A phenylalanine on a helix of a bacterial antibiotic biosynthesis monooxygenase lies where both chains of an antibody Fv meet this target, with hydrophobic and charged side chains around it.

Target: MNTLSSPGEPFVVEYIRYRIPPERAEDFVAAYRAAAVPLRESAHCLGYELTRCVEEADRWILRIHWTSVADHLEKFRRSTHFRDFFSHIAPFVDQIDEMQHYDVALAG

Starting binder: VH: QVQLQESGPGLVKPSETLSLTCTVSGFSNIPSDWHWVRQAPGKGLEWLGVINSLGSTYYNTPFTSRLTISVDTSKNQFSLKLSSVTAADTAVYYCARSTIYVIIHWGQGTLVTVSS VL: EIVLTQSPDFQSVTPKEKVTITCRASQSLGAFFHWYQQKPDQSPKLLIKHVNTLESGIPSRFSGSGSGTDFTLTINSLEAEDAATYYCQQSLGSPWTFGQGTKLEIK

Structure prediction before any mutation:
């Protein structure tokens, strides 16, 4: 996602994997379109991407680039941006299969 | 499935340190935060504090000077130390796991009595 | 700190009745509001999360509703096994806080 070559500006990638019933897909995308607003406004979010699996259409991944895990969990999660963000996606949190942070080991 | 089990002494003398351990088993693909909650006999639930996946701790205000929550990842354990206890600290102590801002798993609880 | 006030403190109820328990928060909570059930001599159990999402394995006679500062737990057609103490809880702010509890007993 983020390919900027800025010295001393590390980031981490959060992967959130969802299984969304097909009948909820339109509402799910709409929810994330709304939730994307507070993500874009946060200084801690460097980018995001919501993707749907081609092979299994009910599988989705949200990728979020955070300035750090600490900035995500200690600053964003305590902010009014997070309250706004979470208000939109709360109906879908039971659909989360995995949510973790990864360091980039290699990028092309 | 994640499972939680409290262990530690059931009797502690006044002015001493209450020390409990919670052993965690099972796994989850979703990051967890680890809580201590207590319940005095016949009373309601009182949240004591939490340690997050980064090791940062947040304590309920009355306990900030007396409470330490720590993690030993090599043993899959987190622990509670409450110093300078009095009879008012007599309670059932629960360890608990939260995900996505809700406690979803509780230990069975262990009674700690503070008495001379 | 965010204060949660439940009502009533205690209710004696007849099986098959509809039961309503309320919880009022000292500030708006959004989705950071949950209900727990605690039977005698047992650990608390998550009942409803994020205001109105029923936890897996909880009977459909339980439901949650509300927004802002006012929240409600409803038990449609009470069963004898529902005799317990019910707690609301907020996770918006540190410290996390519980309501004082509502004890339900069967007549």
């Amino acid at each position: 996602m983020n390919t900027l070559s800025s010295p001393g500006e590390p980031f981490v990638v959060e992967y959130i994997r969802y299984r969304i019933p097909p009948e909820r897909a339109e509402d799910f995308v709409a929810a994330y379109r709304a939730a994307a607003v507070p993500l874009r406004e946060s200084a801690h979010c460097l980018g995001y991407e919501l993707t749907r699996c081609v092979e299994e259409a009910d599988r989705w991944i949200l990728r979020i680039h955070w300035t750090s895990v600490a900035d995500h969990l200690e600053k964003f999660r305590r902010s009014t941006h997070f309250r706004d963000f979470f208000s939109h996606i709360a109906p879908f949190v039971d659909q989360i299969d995995e949510m973790q942070h990864y360091d980039v080991a290699l990028a092309g | 499935q994640v499972q939680l089990q409290e262990s530690g002494p059931g009797l502690v003398k006044p002015s001493e340190t209450l020390s409990l351990t919670c052993t965690v088993s099972g796994f989850s693909n979703i990051p967890s935060d680890w809580h201590w909650v207590r319940q005095a006999p016949g009373k309601g639930l009182e949240w004591l504090g939490v340690i997050n996946s980064l090791g940062s701790t947040y304590y309920n205000t009355p306990f900030t000077s007396r409470l330490t929550i720590s993690v030993d990842t090599s043993k899959n354990q987190f622990s509670l130390k409450l110093s300078s206890v009095t009879a008012a600290d007599t309670a059932v102590y629960y360890c608990a796991r939260s995900t996505i801002y809700v406690i979803i798993h509780w230990g069975q609880g262990t009674l700690v009595t503070v008495s001379s | 700190e965010i204060v949660l006030t439940q009502s009533p403190d205690f209710q004696s109820v007849t099986p098959k009745e509809k039961v309503t328990i309320t919880c009022r928060a000292s500030q708006s909570l959004g989705a950071f509001f949950h209900w727990y059930q605690q039977k005698p001599d047992q650990s608390p159990k998550l009942l409803i999360k994020h205001v109105n999402t029923l936890e897996s394995g909880i009977p459909s006679r339980f439901s949650g509703s509300g927004s802002g500062t006012d929240f409600t737990l409803t038990i449609n057609s009470l069963e004898a096994e529902d005799a317990a103490t019910y707690y609301c809880q907020q996770s918006l702010g540190s410290p996390w806080t519980f309501g004082q509890g509502t004890k339900l007993e069967i007549k």

All structures and outcomes here are computed predictions, not measurements. Binder residues are marked heavy or light, and the rest are the target's. Numbering runs sequentially along each chain.

## Heavy Ile100Pro and Val102Phe

How does binding shift, if at all, with heavy Ile100Pro and Val102Phe?

Result: Sharply downward, in the prediction. In CDR-H3, heavy Ile100 rests against the target's Phe86, Val93 and Met99, while heavy Val102 has no stable contact. The variant cannot be placed reliably on the target. Proline may distort the loop, but neither mutation is tested alone.

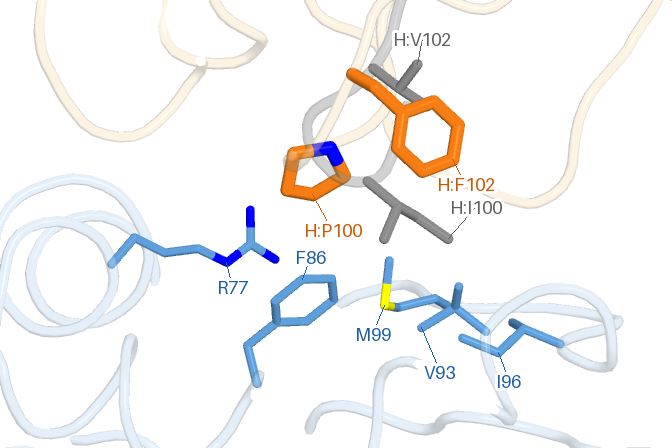
Heavy Ile100Pro and Val102Phe near Phe86, Val93 and Met99, with old side chains gray, new ones orange and target residues blue. Only one of the repeated predictions is pictured each time, with dashes for its possible hydrogen bonds; the description keeps to bonds found in a majority of the models.

## Heavy Asn52Asp and Ile100Pro

Say we introduce heavy Asn52Asp and Ile100Pro. Gain, loss, or no real change?

Result: A large predicted loss. Heavy Asn52 in CDR-H2 originally hydrogen-bonds to Glu74. Again no reliable complex emerges, which casts suspicion on the shared proline.

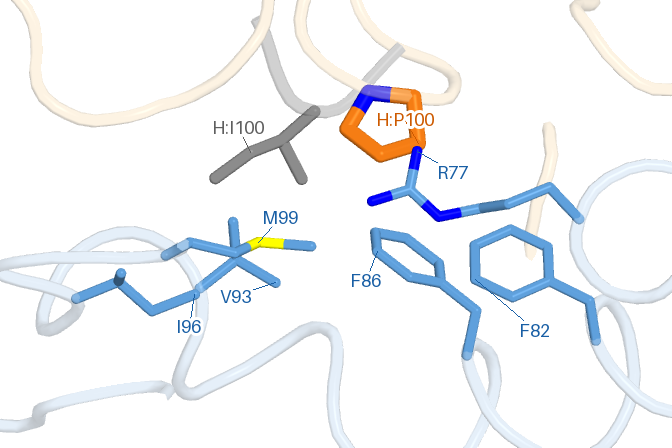
Heavy Ile100Pro beside Phe86, Val93, Ile96 and Met99.

## Heavy Asn52Asp

Does heavy Asn52Asp alone sacrifice binding strength?

Result: Yes, predicted strength falls. The hydrogen bond to Glu74 gives way to two neighboring negative charges, which probably repel.

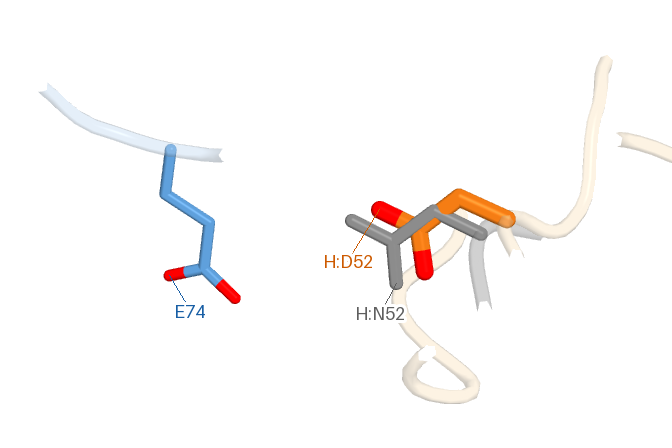
Heavy Asn52Asp beside Glu74.

## Heavy Asn29Arg

Would heavy Asn29Arg be a gain or a loss?

Result: Neither, as modelled. Both residues at this CDR-H1 position lie against Glu98 and form a backbone-to-backbone hydrogen bond with Met99, which needs no particular side chain. Elsewhere, heavy Tyr58 gains a hydrogen bond to Arg78 and heavy Tyr101 reaches Phe86, while heavy Ile100 leaves Met99. The mutation is not kept.

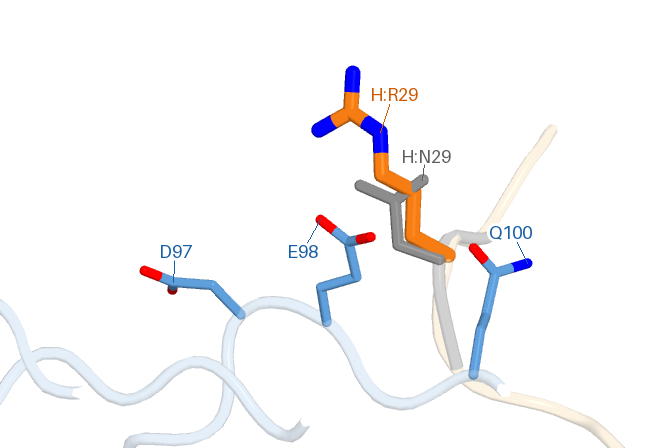
Heavy Asn29Arg near Asp97, Glu98 and Gln100.

## Heavy Ser28Thr and Ser56Arg

How does binding respond to heavy Ser28Thr and Ser56Arg?

Result: Predicted binding drops steeply. Heavy position 28 loses a glancing contact with Gln100, and light Phe32 parts from Phe86. Heavy Ser56 hydrogen-bonds to Glu74, whereas arginine only grazes it despite its opposite charge. That lost bond may matter, though the two mutations cannot be separated.

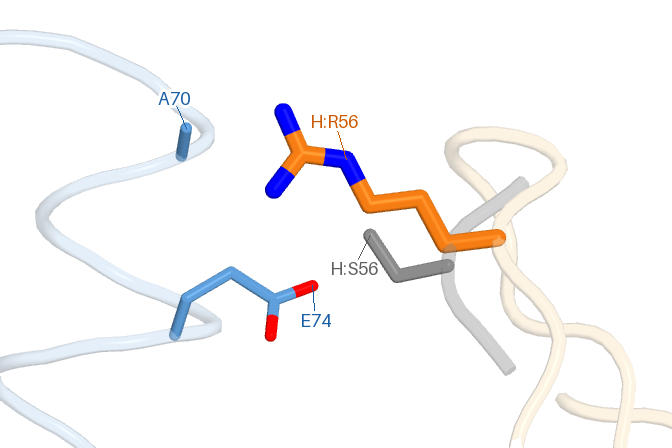
Heavy Ser56Arg near Ala70 and Glu74.

## Light Glu55Gln

Say we make light Glu55Gln. Gain, loss, or no real change?

Result: No real change is predicted. Neither side chain at this CDR-L2 position engages the target steadily. The starting design remains the running best.

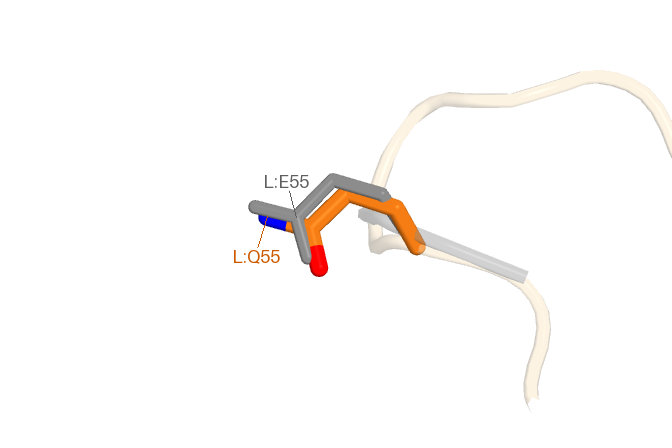
Light Glu55Gln, with no target residue near enough to draw.

## Heavy Ile100Phe

Does heavy Ile100Phe sacrifice binding strength?

Result: No, predicted strength improves. The ring keeps Phe86, Val93 and Met99 and adds Ile96, apparently filling this hydrophobic patch better. Heavy Ile30, already against Ile96, now also meets Glu98 and Met99. This variant becomes the running best.

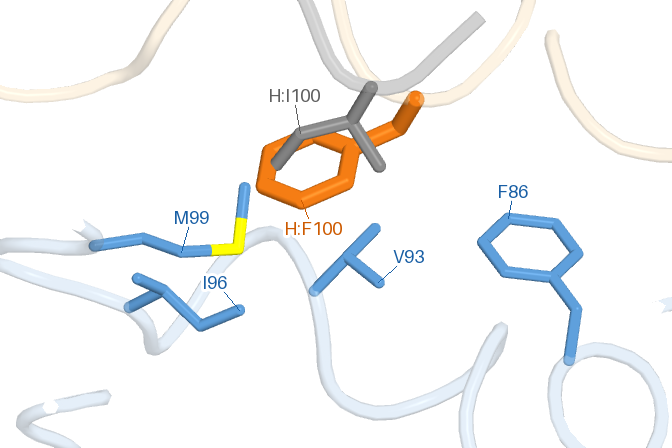
Heavy Ile100Phe among Phe86, Val93, Ile96 and Met99.

## Heavy Ile30Leu and Phe100Val

Would heavy Ile30Leu with Phe100Val be a gain or a loss?

Result: A computed loss. Heavy Leu30 keeps Ile96 and Glu98 but misses Met99, and heavy Val100 reaches only Phe86 and Val93. Poorer coverage of the patch is the likely cause, and either mutation could contribute.

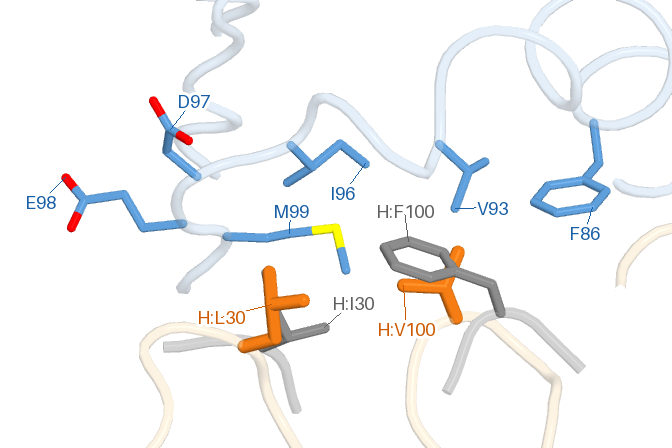
Heavy Ile30Leu and Phe100Val near Phe86, Val93, Ile96 and Met99.

## Heavy Asn29Arg revisited

With heavy Phe100 in place, does heavy Asn29Arg shift binding?

Result: It doesn't shift appreciably in the prediction. The Glu98 contact and Met99 backbone bond persist, and arginine forms no salt bridge with the nearby acids. The running best keeps its asparagine.

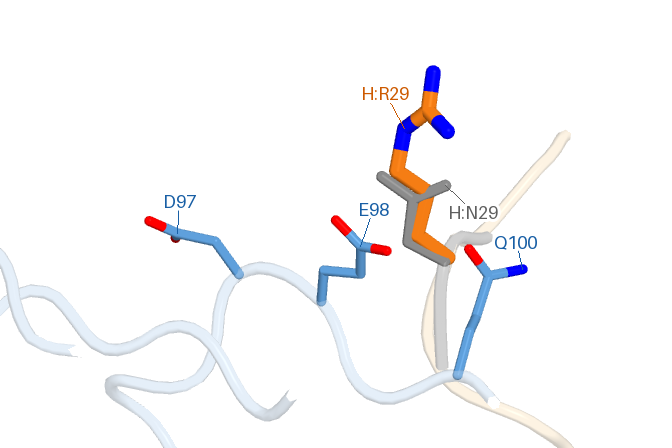
Heavy Asn29Arg alongside Asp97, Glu98 and Gln100.

## Heavy Asn29Tyr and light Phe32Tyr

Say we combine heavy Asn29Tyr and light Phe32Tyr. Gain, loss, or no real change?

Result: A large modelled loss. In the running best, heavy Asn29 holds the target's strand at Glu98 and Met99, and light Phe32 in CDR-L1 nestles against Phe82, Arg83 and Phe86. The variant has no dependable bound structure, so contacts cannot show which tyrosine does the harm.

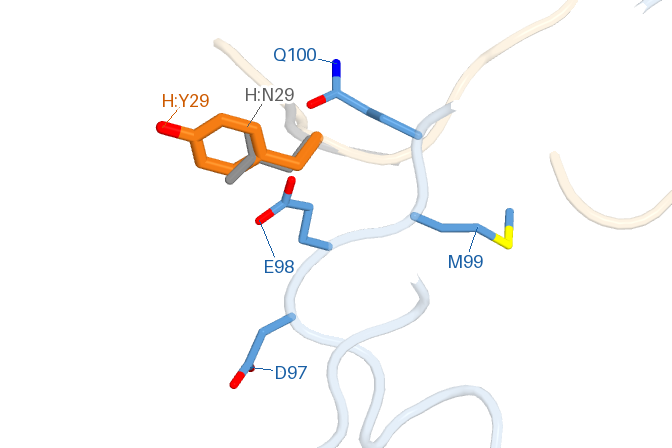
Heavy Asn29Tyr near Asp97, Glu98, Met99 and Gln100.

## Heavy Asn29Arg and Tyr101Glu

Does pairing heavy Asn29Arg with Tyr101Glu cost binding strength?

Result: No, computed strength rises. Heavy Tyr101 in CDR-H3 leans on Arg77 and Phe82, whereas glutamate forms a salt bridge with Arg77 and still touches Phe82. Heavy Asn29Arg keeps its contacts and is neutral alone, so the glutamate probably supplies the gain. Both mutations enter the running best.

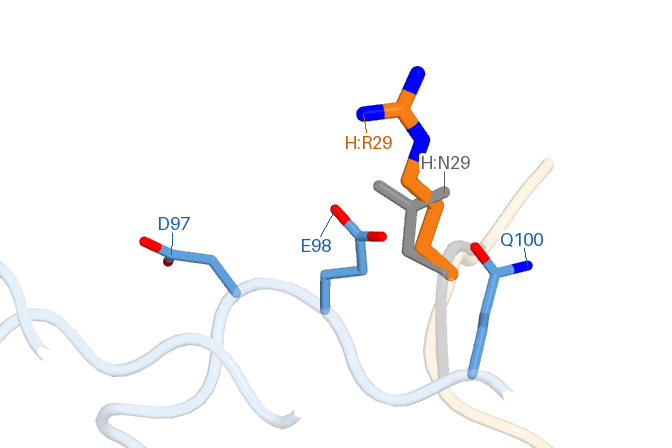
Heavy Asn29Arg beside Asp97, Glu98 and Gln100.

## Light Ala31Val

Would light Ala31Val be a gain or a loss?

Result: A predicted gain. Alanine in CDR-L1 touches Phe86, and valine also reaches Ser87, suggesting a snugger fit against the helix. Elsewhere, heavy Asp33 gains a salt bridge with Arg77. The mutation is carried forward.

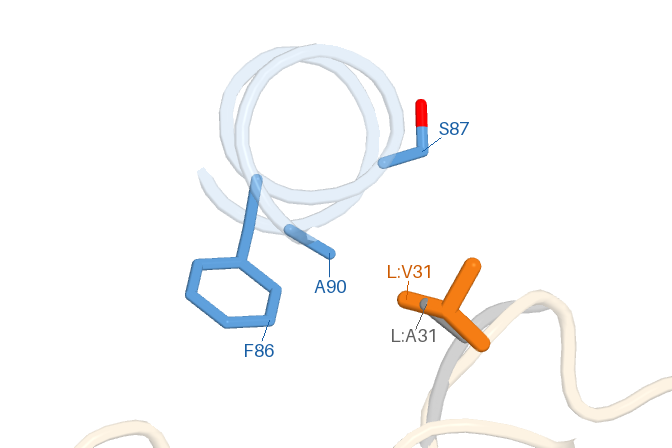
Light Ala31Val near Phe86, Ser87 and Ala90.

## Heavy Ser53Ala

How does binding shift, if at all, with heavy Ser53Ala?

Result: It is expected to stay about level. Either residue in CDR-H2 merely brushes Leu73, so the hydroxyl seems dispensable. The running best is unchanged.

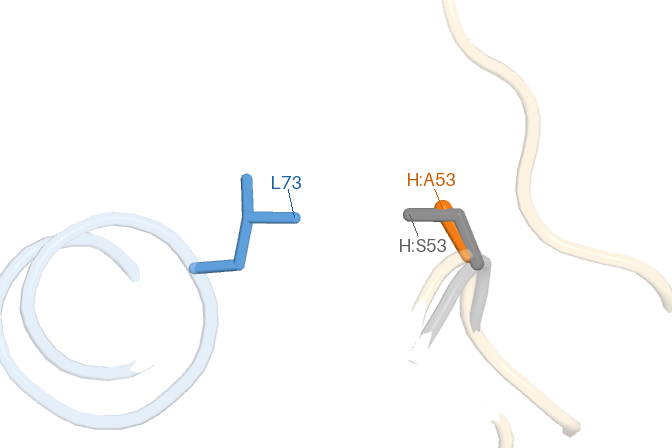
Heavy Ser53Ala beside Leu73.

## Heavy Phe100Asp

Say we introduce heavy Phe100Asp. Gain, loss, or no real change?

Result: A large predicted loss. Aspartate retains Phe86 and Val93 but loses Ile96 and Met99, and its charge is probably costly on a hydrophobic surface. Heavy Ile30 also lets go of Glu98 and Met99, and the bridge from heavy Asp33 to Arg77 breaks.

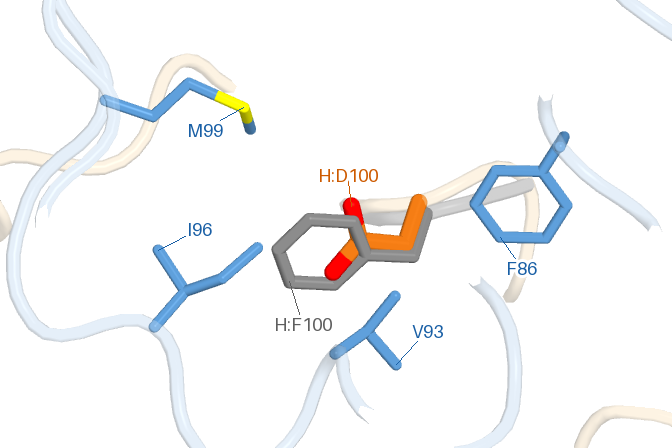
Heavy Phe100Asp among Phe86, Val93, Ile96 and Met99.

## Light Val31Trp

Does light Val31Trp sacrifice binding strength?

Result: Yes, predicted strength falls greatly. Tryptophan keeps Phe86 and Ser87, adds Ala90 and hydrogen-bonds to the Ser87 backbone. Yet heavy Ile30 loses Glu98 and Met99, and heavy Asp33 loses Arg77. The bulky ring may displace the binder, gaining local contacts at the heavy chain's expense.

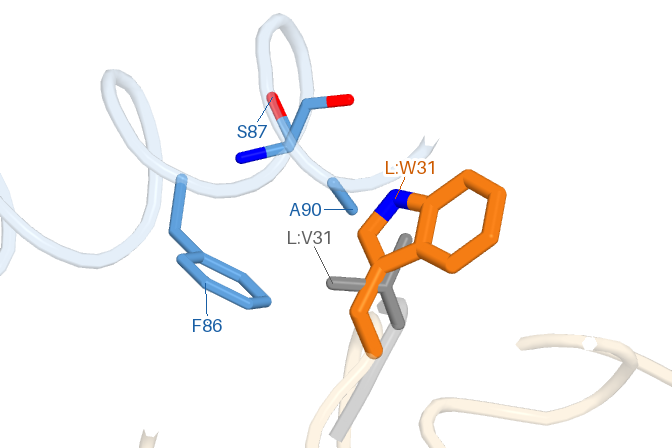
Light Val31Trp beside Phe86, Ser87 and Ala90.

## Light Phe32Tyr

Would light Phe32Tyr alone be a gain or a loss?

Result: A modelled loss. Tyrosine stays against Arg83 and Phe86 and hydrogen-bonds to the Arg83 backbone, but gives up Phe82. The new bond apparently fails to repay the lost aromatic contact.

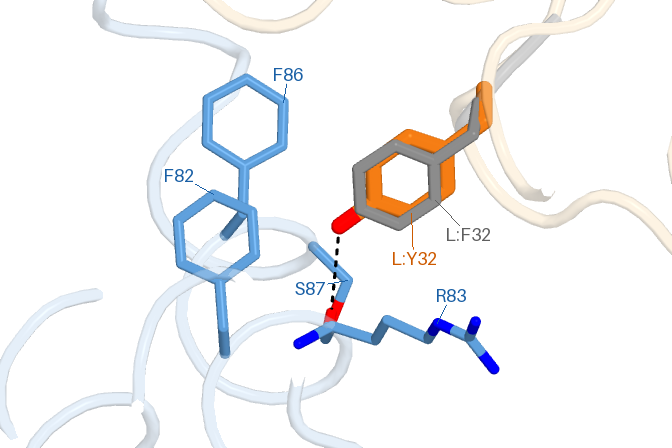
Light Phe32Tyr near Phe82, Arg83, Phe86 and Ser87.

## Light Val31Gly

How does binding respond to light Val31Gly?

Result: It shifts far downward in the prediction. Glycine has no side chain to hold Phe86 and Ser87, and the same heavy Ile30 and Asp33 contacts vanish as with tryptophan. A modest side chain here seems to help seat both chains.

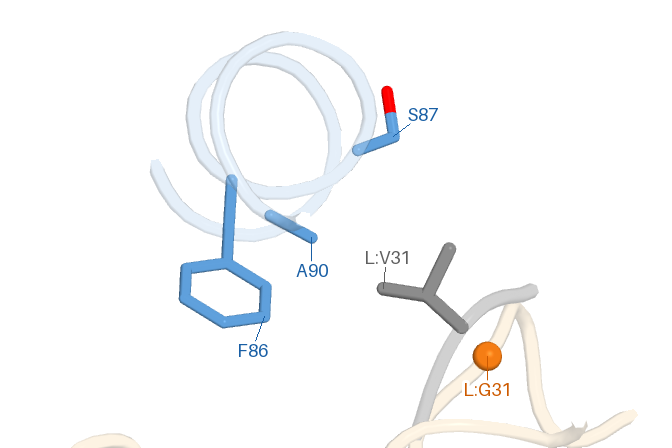
Light Val31Gly near Phe86, Ser87 and Ala90.

## What does this target want from a binder?

The overall best design carries heavy Asn29Arg, Ile100Phe and Tyr101Glu with light Ala31Val. It is predicted to bind far better than the start, with a confidently modelled interface.

Final binder: VH: QVQLQESGPGLVKPSETLSLTCTVSGFSRIPSDWHWVRQAPGKGLEWLGVINSLGSTYYNTPFTSRLTISVDTSKNQFSLKLSSVTAADTAVYYCARSTFEVIIHWGQGTLVTVSS VL: EIVLTQSPDFQSVTPKEKVTITCRASQSLGVFFHWYQQKPDQSPKLLIKHVNTLESGIPSRFSGSGSGTDFTLTINSLEAEDAATYYCQQSLGSPWTFGQGTKLEIK

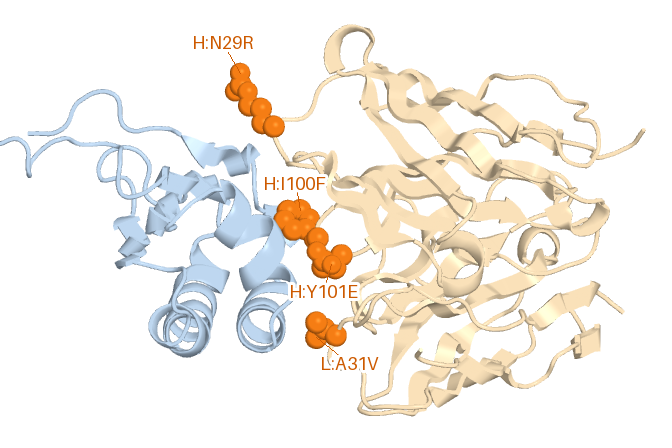
The final complex, with the target pale blue, the binder pale orange and side chains that differ from the start as orange spheres.

The predictions favor well-fitted hydrophobic side chains around the target's Phe86. Phenylalanine at heavy 100 spans Phe86, Val93, Ile96 and Met99, with heavy Ile30 sharing the patch. Light 32 does better with phenylalanine than tyrosine, and light 31 does better with valine than with glycine, alanine or tryptophan.

Among polar contacts, they favor acids at heavy 101 and 33 facing Arg77, and neutral hydrogen-bond donors, heavy Asn52 and Ser56, facing Glu74. Heavy 29 bonds through its backbone and accepts asparagine or arginine.

They disfavor negative charge beside Glu74 or on the hydrophobic patch, probably proline at heavy 100, and added bulk that disrupts contacts across the rest of the interface.